Building a minibinder against a bacterial plasmid stabilization protein

The target is a plasmid stabilization protein from bacteria.

Target sequence: MKSIRFLSIASQELIDAATYYDEQAQGLGEKFLNRVQSAVAQLEVQPEVWPLINSNIHRMLIRQFPFALLYRIEENEVIVLAVMHLKREPKYWVNRCQ
Starting binder sequence: MKKSDKEYLKKFLKKVLKNEKKLSPETKELIKMIIEDIKKNGKLSEETKEKIKEVDFDGIPIIQLIYFLKKVMKRNQ

Structure prediction before any mutation:
Amino acid sequence: MKSIRFLSIASQELIDAATYYDEQAQGLGEKFLNRVQSAVAQLEVQPEVWPLINSNIHRMLIRQFPFALLYRIEENEVIVLAVMHLKREPKYWVNRCQ
Amino acid sequence: MKKSDKEYLKKFLKKVLKNEKKLSPETKELIKMIIEDIKKNGKLSEETKEKIKEVDFDGIPIIQLIYFLKKVMKRNQ
Repeated sequence: MKSIRFLSIASQELIDAATYYDEQAQGLGEKFLNRVQSAVAQLEVQPEVWPLINSNIHRMLIRQFPFALLYRIEENEVIVLAVMHLKREPKYWVNRCQ
Repeated sequence: MKKSDKEYLKKFLKKVLKNEKKLSPETKELIKMIIEDIKKNGKLSEETKEKIKEVDFDGIPIIQLIYFLKKVMKRNQ
């Protein structure tokens, strides 16, 4: 299993999305976070199975929510660069790859 | 802070600390700051809020804790 690390900006995106969903309906933010937790559990086991969108960044869609995890696989960890809404500018995150 | 909020806080802290060995030194320091702030003031200090923006997080449990704390602080304004 690989450890998972969220860049601080990706963590903020995740918290902001959950907060938005709480404003839409009671409990919806927690439901969103539970879906993301399920996705992260799969990344811990088999991070390489989801498609590359460029030379080294993978994209994993979050079930039932219009979000994706964008991540890089490192020697000892998986680094989540973004928690991206699918309608957002497709390459807004590319400066985080440094 | 409501009794139910204190119970959820304990739940999230237990989840975060379950894998304490995998936590970075920065994350461990942040957790210590959070606990001290809640004990002293019942809310996050500005120093802790700034630190949250700087630290990469070692998984979902710490993110869930921070999300929960922000939700509680907003309710109690």

The structures and the outcomes given here are all computed; nobody has measured the binding of these designs.

1. The first variant carried D58I. Binder residue D58 sat in the loop just before helix 4, where it made only light contact with target residues I4 and R5. The starting design served as the parent, the name used here for the best design so far. Binding-wise, the D58I variant was predicted to be badly impaired, so the parent stayed. I58 still made only light contact, now with target S3 as well as I4 and R5. At the other end of the interface, binder Y67 came to lie against target E30, and binder K71 formed a salt bridge with it. None of these changes explains so large a drop.

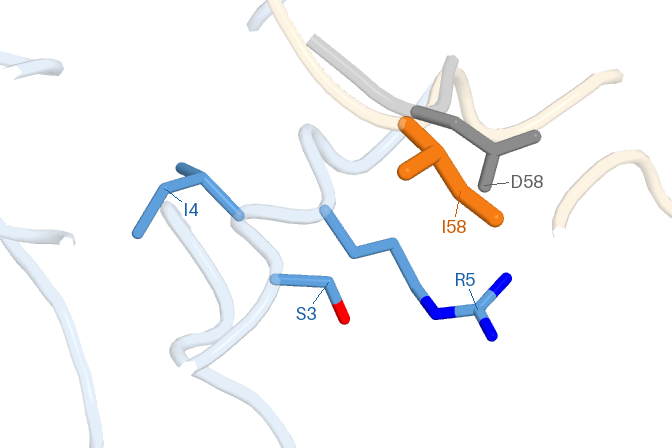
Close-up of D58I, with the old side chain in gray, the new one in orange and target residues S3, I4 and R5 in blue. Throughout, dashed lines are the polar contacts of just the one model drawn; the discussion ignores those that don't recur across predictions.

2. The next variant combined K53A+K70F. Binder K53, in helix 3, gave a hydrogen bond from its backbone to target S8, while K70, in helix 4, rested against target I15. The K53A+K70F pair was predicted to compromise affinity for the target severely, and the parent was kept. Yet A53 held the same backbone hydrogen bond, and F70 still lay against I15. Both edits removed a positive charge, which may have mattered, but the contacts do not account for the loss, and the two edits cannot be told apart.

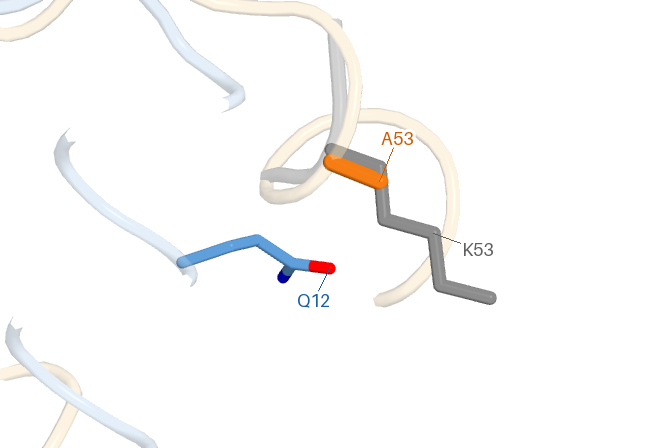
Close-up of K53A, with target residue Q12.

3. D58G returned to the loop position of the first variant, this time removing the side chain altogether. In the parent, D58 touched target I4 and R5 only lightly. Carrying D58G, the complex with the target was predicted to be far less stable than the parent, which therefore stood. G58 kept the light contacts, but its neighbors fared worse: K53 lost its backbone hydrogen bond to target S8, D56 no longer packed against R5, and I60 came away from F6. Binder Q64 gained contact with target L33. Glycine is the most flexible residue, so a loosened loop is a plausible reason.

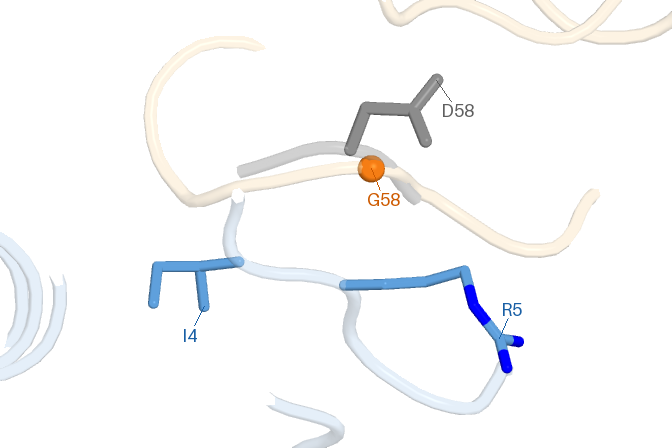
Close-up of D58G, with target residues I4 and R5.

4. E54K reversed a charge near the end of helix 3. Binder E54 lay at the edge of the interface, with only a slight contact to target S8. The binder with E54K was predicted to match the parent, and with no gain to carry forward, the parent remained. K54 made the same slight contact with S8. The interface probably draws little from this side chain, whichever charge it carries.

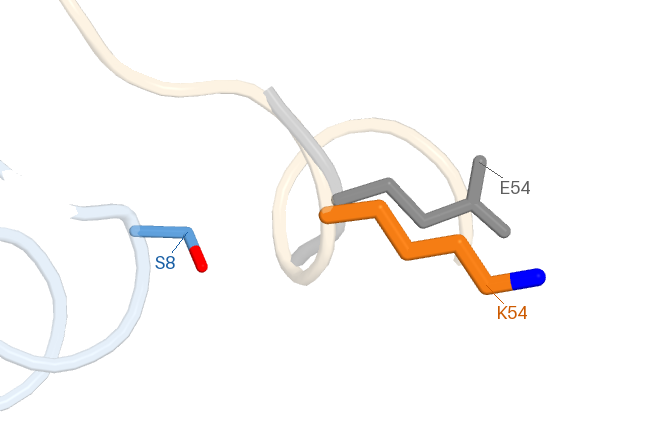
Close-up of E54K, with target residue S8.

5. Y67N changed a central residue of helix 4. Binder Y67 packed against target A18, D22, G29 and L33, and also formed a hydrogen bond with D22. Binding-wise, the Y67N variant was predicted to be severely impaired, and the parent was retained. The binder settled on the target in a different pose, with N67 making only a glancing contact with target Q37. Asparagine is small and has no aromatic ring, so it probably could not replace the broad surface that tyrosine had covered.

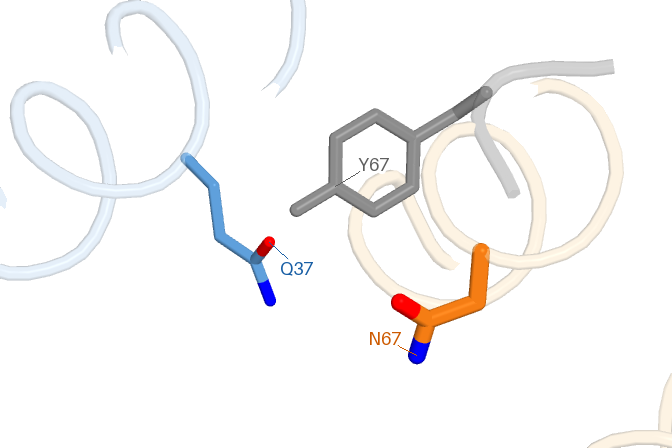
Close-up of Y67N, the old binder laid onto the new pose, with target residue Q37.

6. I60M exchanged one apolar side chain for another at the start of helix 4. Binder I60 packed against target F6, Q37 and V40. The I60M mutation was predicted to boost affinity for the target, and this variant became the new parent. M60 kept all three contacts and added target L14 and V36, although binder K71 lost its salt bridge with target D22. Methionine is longer and more flexible than isoleucine, which likely let it cover more of this greasy patch.

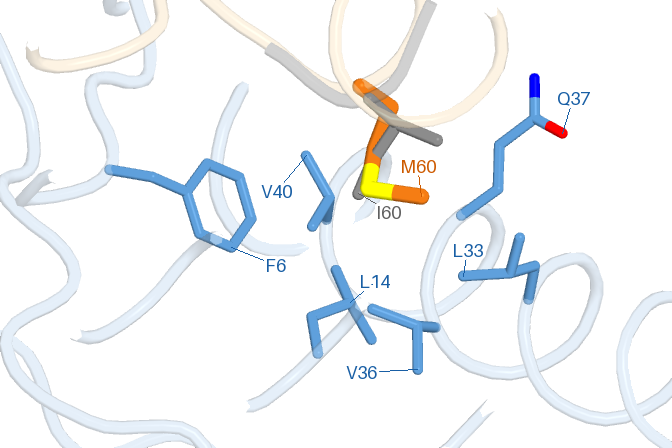
Close-up of I60M, with target residues F6, L14, L33, V36, Q37 and V40.

7. F57Q replaced an aromatic loop residue with a polar one. Binder F57 paired with target F6 through a hydrogen bond between the two backbones, and its side chain lay against target S11. Carrying F57Q, the complex with the target was predicted to be about as stable as the parent, so the parent did not change. Q57 kept both contacts, and binder K71 regained a salt bridge with target D22. A backbone hydrogen bond does not depend on the side chain, which may be why the swap cost so little.

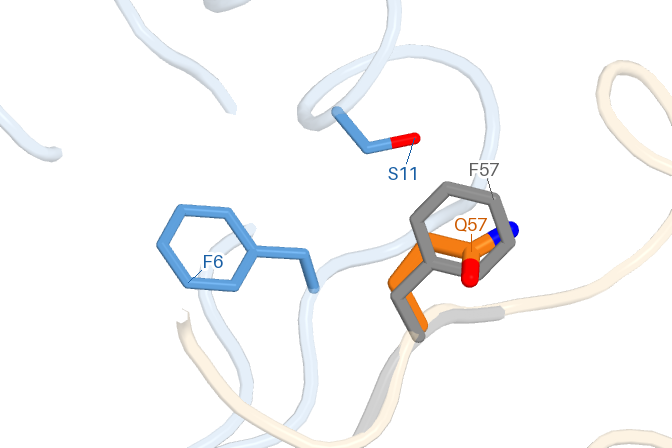
Close-up of F57Q, with target residues F6 and S11.

8. D56H altered the loop residue just before F57. Binder D56 was busy: it packed against target R5, F6 and L7, formed a salt bridge with R5, and used its side chain to hydrogen-bond to the backbone of S8. The binder with D56H was predicted to underperform the parent, which was kept. H56 still packed against R5 and L7 and still reached the S8 backbone, but the salt bridge and the contact with F6 were gone. Losing a firm negative charge opposite the positive R5 is the likely reason.

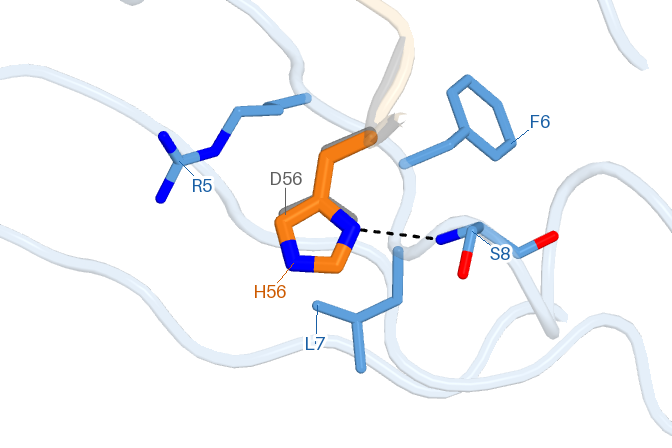
Close-up of D56H, with target residues R5, F6, L7 and S8.

9. Y8K lay in helix 1, away from the interface. Binder Y8 had no lasting contact with the target. Binding-wise, the Y8K variant was nonetheless predicted to be improved, and it became the new parent, now carrying I60M+Y8K. K8 made no lasting contact with the target either, so the contacts offer no explanation for the gain.

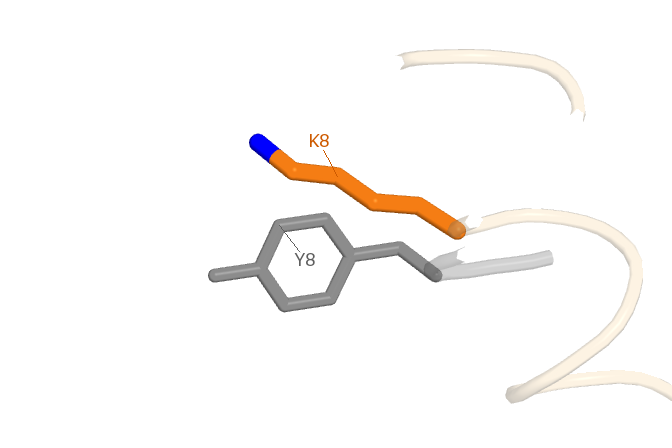
Close-up of Y8K, with no target residue near enough to be drawn.

10. D56Y tested the busy loop position again, this time with a large aromatic residue. The parent's D56 still had its salt bridge with target R5, its packing against R5, F6 and L7, and its hydrogen bond to the S8 backbone. The D56Y mutation was predicted to compromise affinity for the target heavily, and the parent stayed in place. Y56 packed against R5 and L7 but lost the other contacts. Binder D58 formed a salt bridge with R5 in its stead, which evidently did not make up the difference. As with histidine, the missing negative charge at position 56 probably hurt.

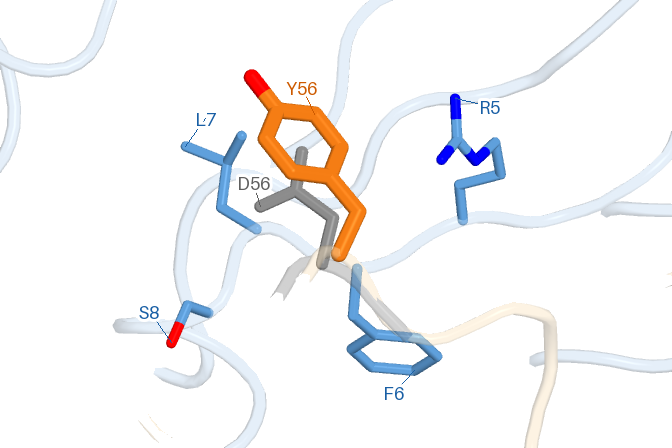
Close-up of D56Y, with target residues R5, F6, L7 and S8.

11. This variant joined D58V+Q64K. Binder D58 touched target I4 and R5 lightly, and Q64, in helix 4, formed a hydrogen bond with target Q37. Carrying D58V+Q64K, the complex with the target was predicted to be more stable than the parent, and the variant took over as parent. V58 now packed against R5, while K64 kept the hydrogen bond to Q37. The firmer contact at V58 may have helped, but no variant separated the two edits, so the credit remains shared. Nor do the contacts show why valine fared well here when isoleucine, tried alone on an earlier parent, had not.

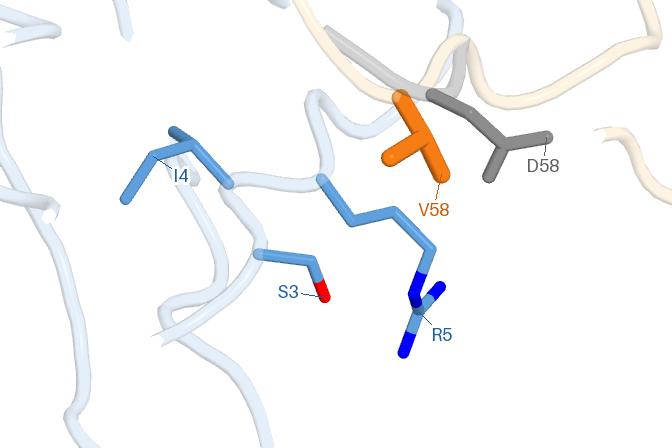
Close-up of D58V, with target residues S3, I4 and R5.

12. V55I+R75E paired a loop residue with one near the far end of helix 4. Binder V55 grazed target S8, and R75 had no lasting contact with the target. The binder with V55I+R75E was predicted to fall far short of the parent, which was kept. Neither new side chain made a lasting contact. Nearby, K53 lost its backbone hydrogen bond to S8, and D56 lost both its packing and its salt bridge with target R5. The lost hold on R5 fits the drop, but which edit caused it is unknown.

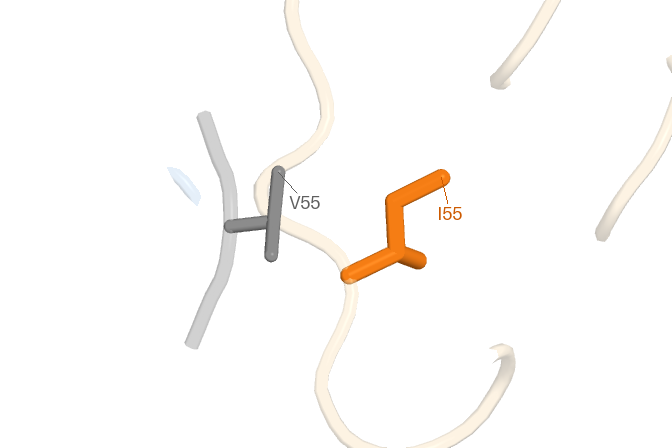
Close-up of V55I, with no target residue near enough to be drawn.

13. Y67W put a larger aromatic residue at the central helix 4 position. In this parent, binder Y67 packed against target A18, D22, E30 and L33 and hydrogen-bonded to D22. Binding-wise, the Y67W variant was predicted to be severely impaired, and the parent held its place. W67 actually touched more of the target, adding I15, T19 and G29, with its hydrogen bond now going to T19. Three binder residues also gained bonds: V58 to the backbone of F6 through its own backbone, K64 to N34, and K71 to D22 by a salt bridge. Against that, K53 lost its backbone bond to S8, and D56 lost its packing and salt bridge with R5. Tryptophan's extra bulk may have shifted the binder away from that end.

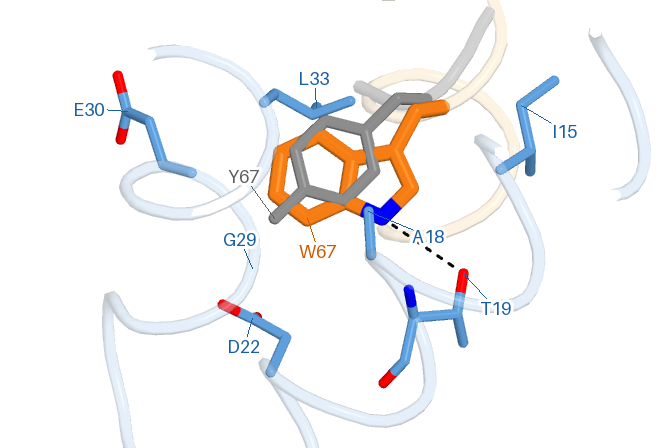
Close-up of Y67W, with target residues I15, A18, T19, D22, G29, E30 and L33.

14. P61N replaced a proline in the first turn of helix 4. Binder P61 made no lasting contact with the target. The P61N mutation was predicted to spare affinity for the target, leaving the parent as it was. N61 also stayed clear of the target, which fits a position that contributes little directly.

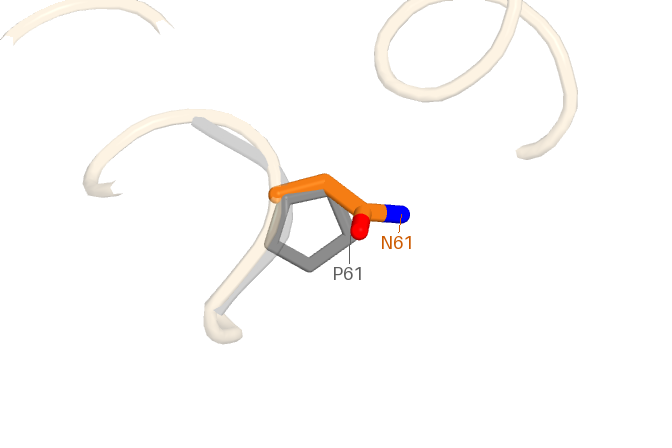
Close-up of P61N, with no target residue near enough to be drawn.

15. I63W enlarged a buried apolar residue in helix 4. Binder I63 packed against target F6, S11, L14 and I15. Carrying I63W, the complex with the target was predicted to be far less stable than the parent, which was retained. The model could not place this binder reliably, so its new contacts cannot be read. Tryptophan is much larger than isoleucine and may simply not have fitted in the space available.

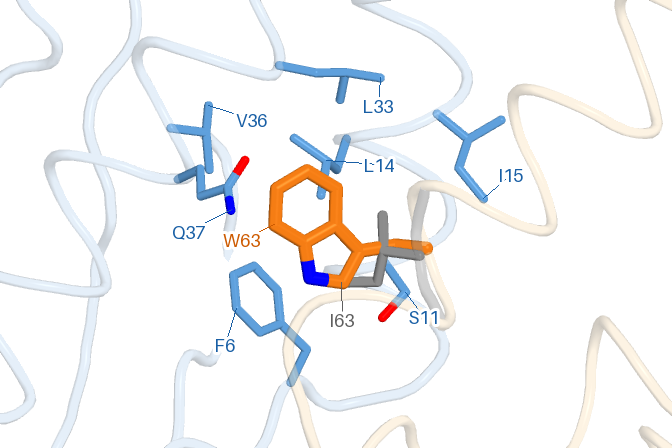
Close-up of I63W, with target residues F6, S11, L14, I15, L33, V36 and Q37.

16. K71Q neutralized a charge toward the end of helix 4. Binder K71 formed a salt bridge with target E30. The binder with K71Q was predicted to underperform the parent by a wide margin, and the parent remained. Q71 made only faint contact with target T19 and D22. In the loop, V55 gained a backbone hydrogen bond to S8 and F57 moved against R5 and I79, but D56 lost its salt bridge with R5 and its packing against R5 and F6. Glutamine has no charge to pair with the acidic E30, a likely part of the cause.

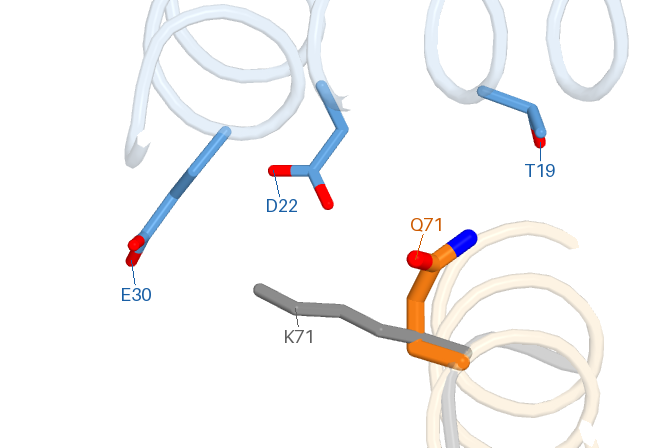
Close-up of K71Q, with target residues T19, D22 and E30.

17. V58T made a small change in the loop before helix 4. Binder V58 packed against target R5. Binding-wise, the V58T variant was predicted to be badly impaired, and the parent was kept. T58 packed against both R5 and F6 and gained a backbone-to-backbone hydrogen bond with F6, while F57 gained a backbone hydrogen bond to S11 and packing against I15. However, K53 lost its backbone bond to S8, and D56 lost its packing and salt bridge with R5. Valine and threonine are similar in size, so threonine's polarity is the likelier source of the trouble.

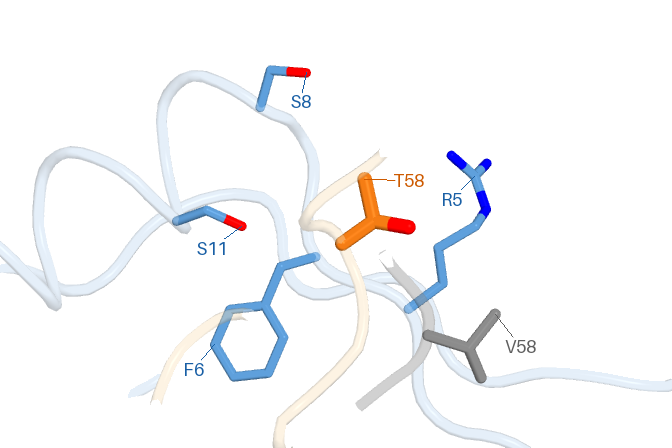
Close-up of V58T, the old binder laid onto the new pose, with target residues R5, F6, S8 and S11.

18. V16A+Y67W brought the tryptophan back alongside a trimmed residue in helix 1. Binder V16 had no lasting contact with the target, while Y67 packed against A18, D22, E30 and L33 and hydrogen-bonded to D22. The V16A+Y67W pair was predicted to compromise affinity for the target severely, so the parent stood. A16 remained out of contact. W67 packed against I15, A18, D22, G29, E30 and L33 and bonded to T19, and F57 moved against R5, L7 and I79. Once more, K53 lost its bond to S8, and D56 lost its packing and salt bridge with R5. Y67W alone had brought a similarly large drop, so tryptophan probably accounts for much of this one.

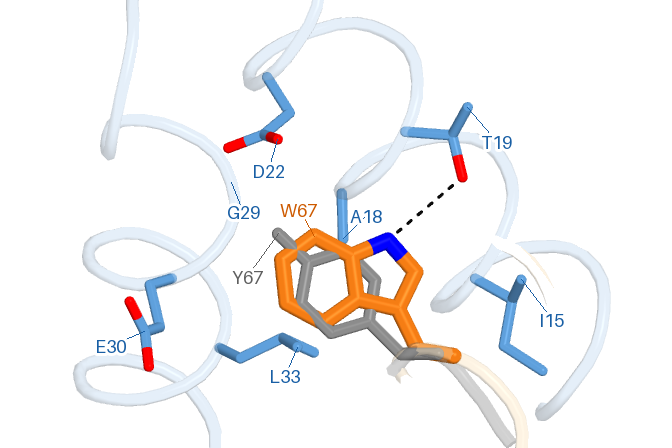
Close-up of Y67W in the V16A+Y67W variant, with target residues I15, A18, T19, D22, G29, E30 and L33.

The best design overall was the variant from paragraph 11, which carried I60M+Y8K+D58V+Q64K relative to the start. It was predicted to bind far better than the starting design.

Final binder sequence: MKKSDKEKLKKFLKKVLKNEKKLSPETKELIKMIIEDIKKNGKLSEETKEKIKEVDFVGMPIIKLIYFLKKVMKRNQ

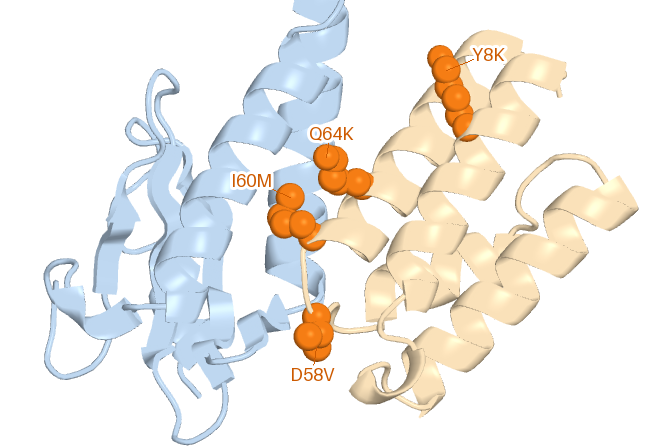
The whole final complex, with the target in pale blue, the binder in pale orange and the side chains that differ from the start as orange spheres.

What the predictions favor on this target is a binder with an acidic loop at one end, an apolar helix face in the middle and basic residues at the far end. At binder position 56, aspartate meets target R5 and the backbone of S8; histidine and tyrosine were both predicted to be worse. Several other losing variants also lost the contact between D56 and R5, so it is worth checking after any edit nearby.

Along helix 4, position 60 favors a long, flexible apolar side chain, with methionine preferred to isoleucine against target F6, L14, V36 and V40. Position 63 suits isoleucine, and tryptophan there is best avoided. Position 67 wants tyrosine: asparagine gave up too much contact, and tryptophan made more contacts but still fared badly. Position 71 wants a positive charge facing target D22 and E30. K74, which forms a salt bridge with target E23, follows the same logic but was never tested.

Position 58 is sensitive and harder to read. Valine did well together with Q64K, threonine then did badly in its place, and isoleucine and glycine had each failed on the starting design. The safest course is to keep valine there. Positions 54, 57 and 61 tolerated the single edits tried, so they offer some freedom. The benefit of lysine at position 8 has no explanation in the contacts, and the losses from K53A+K70F and V55I+R75E cannot be pinned on either member of each pair.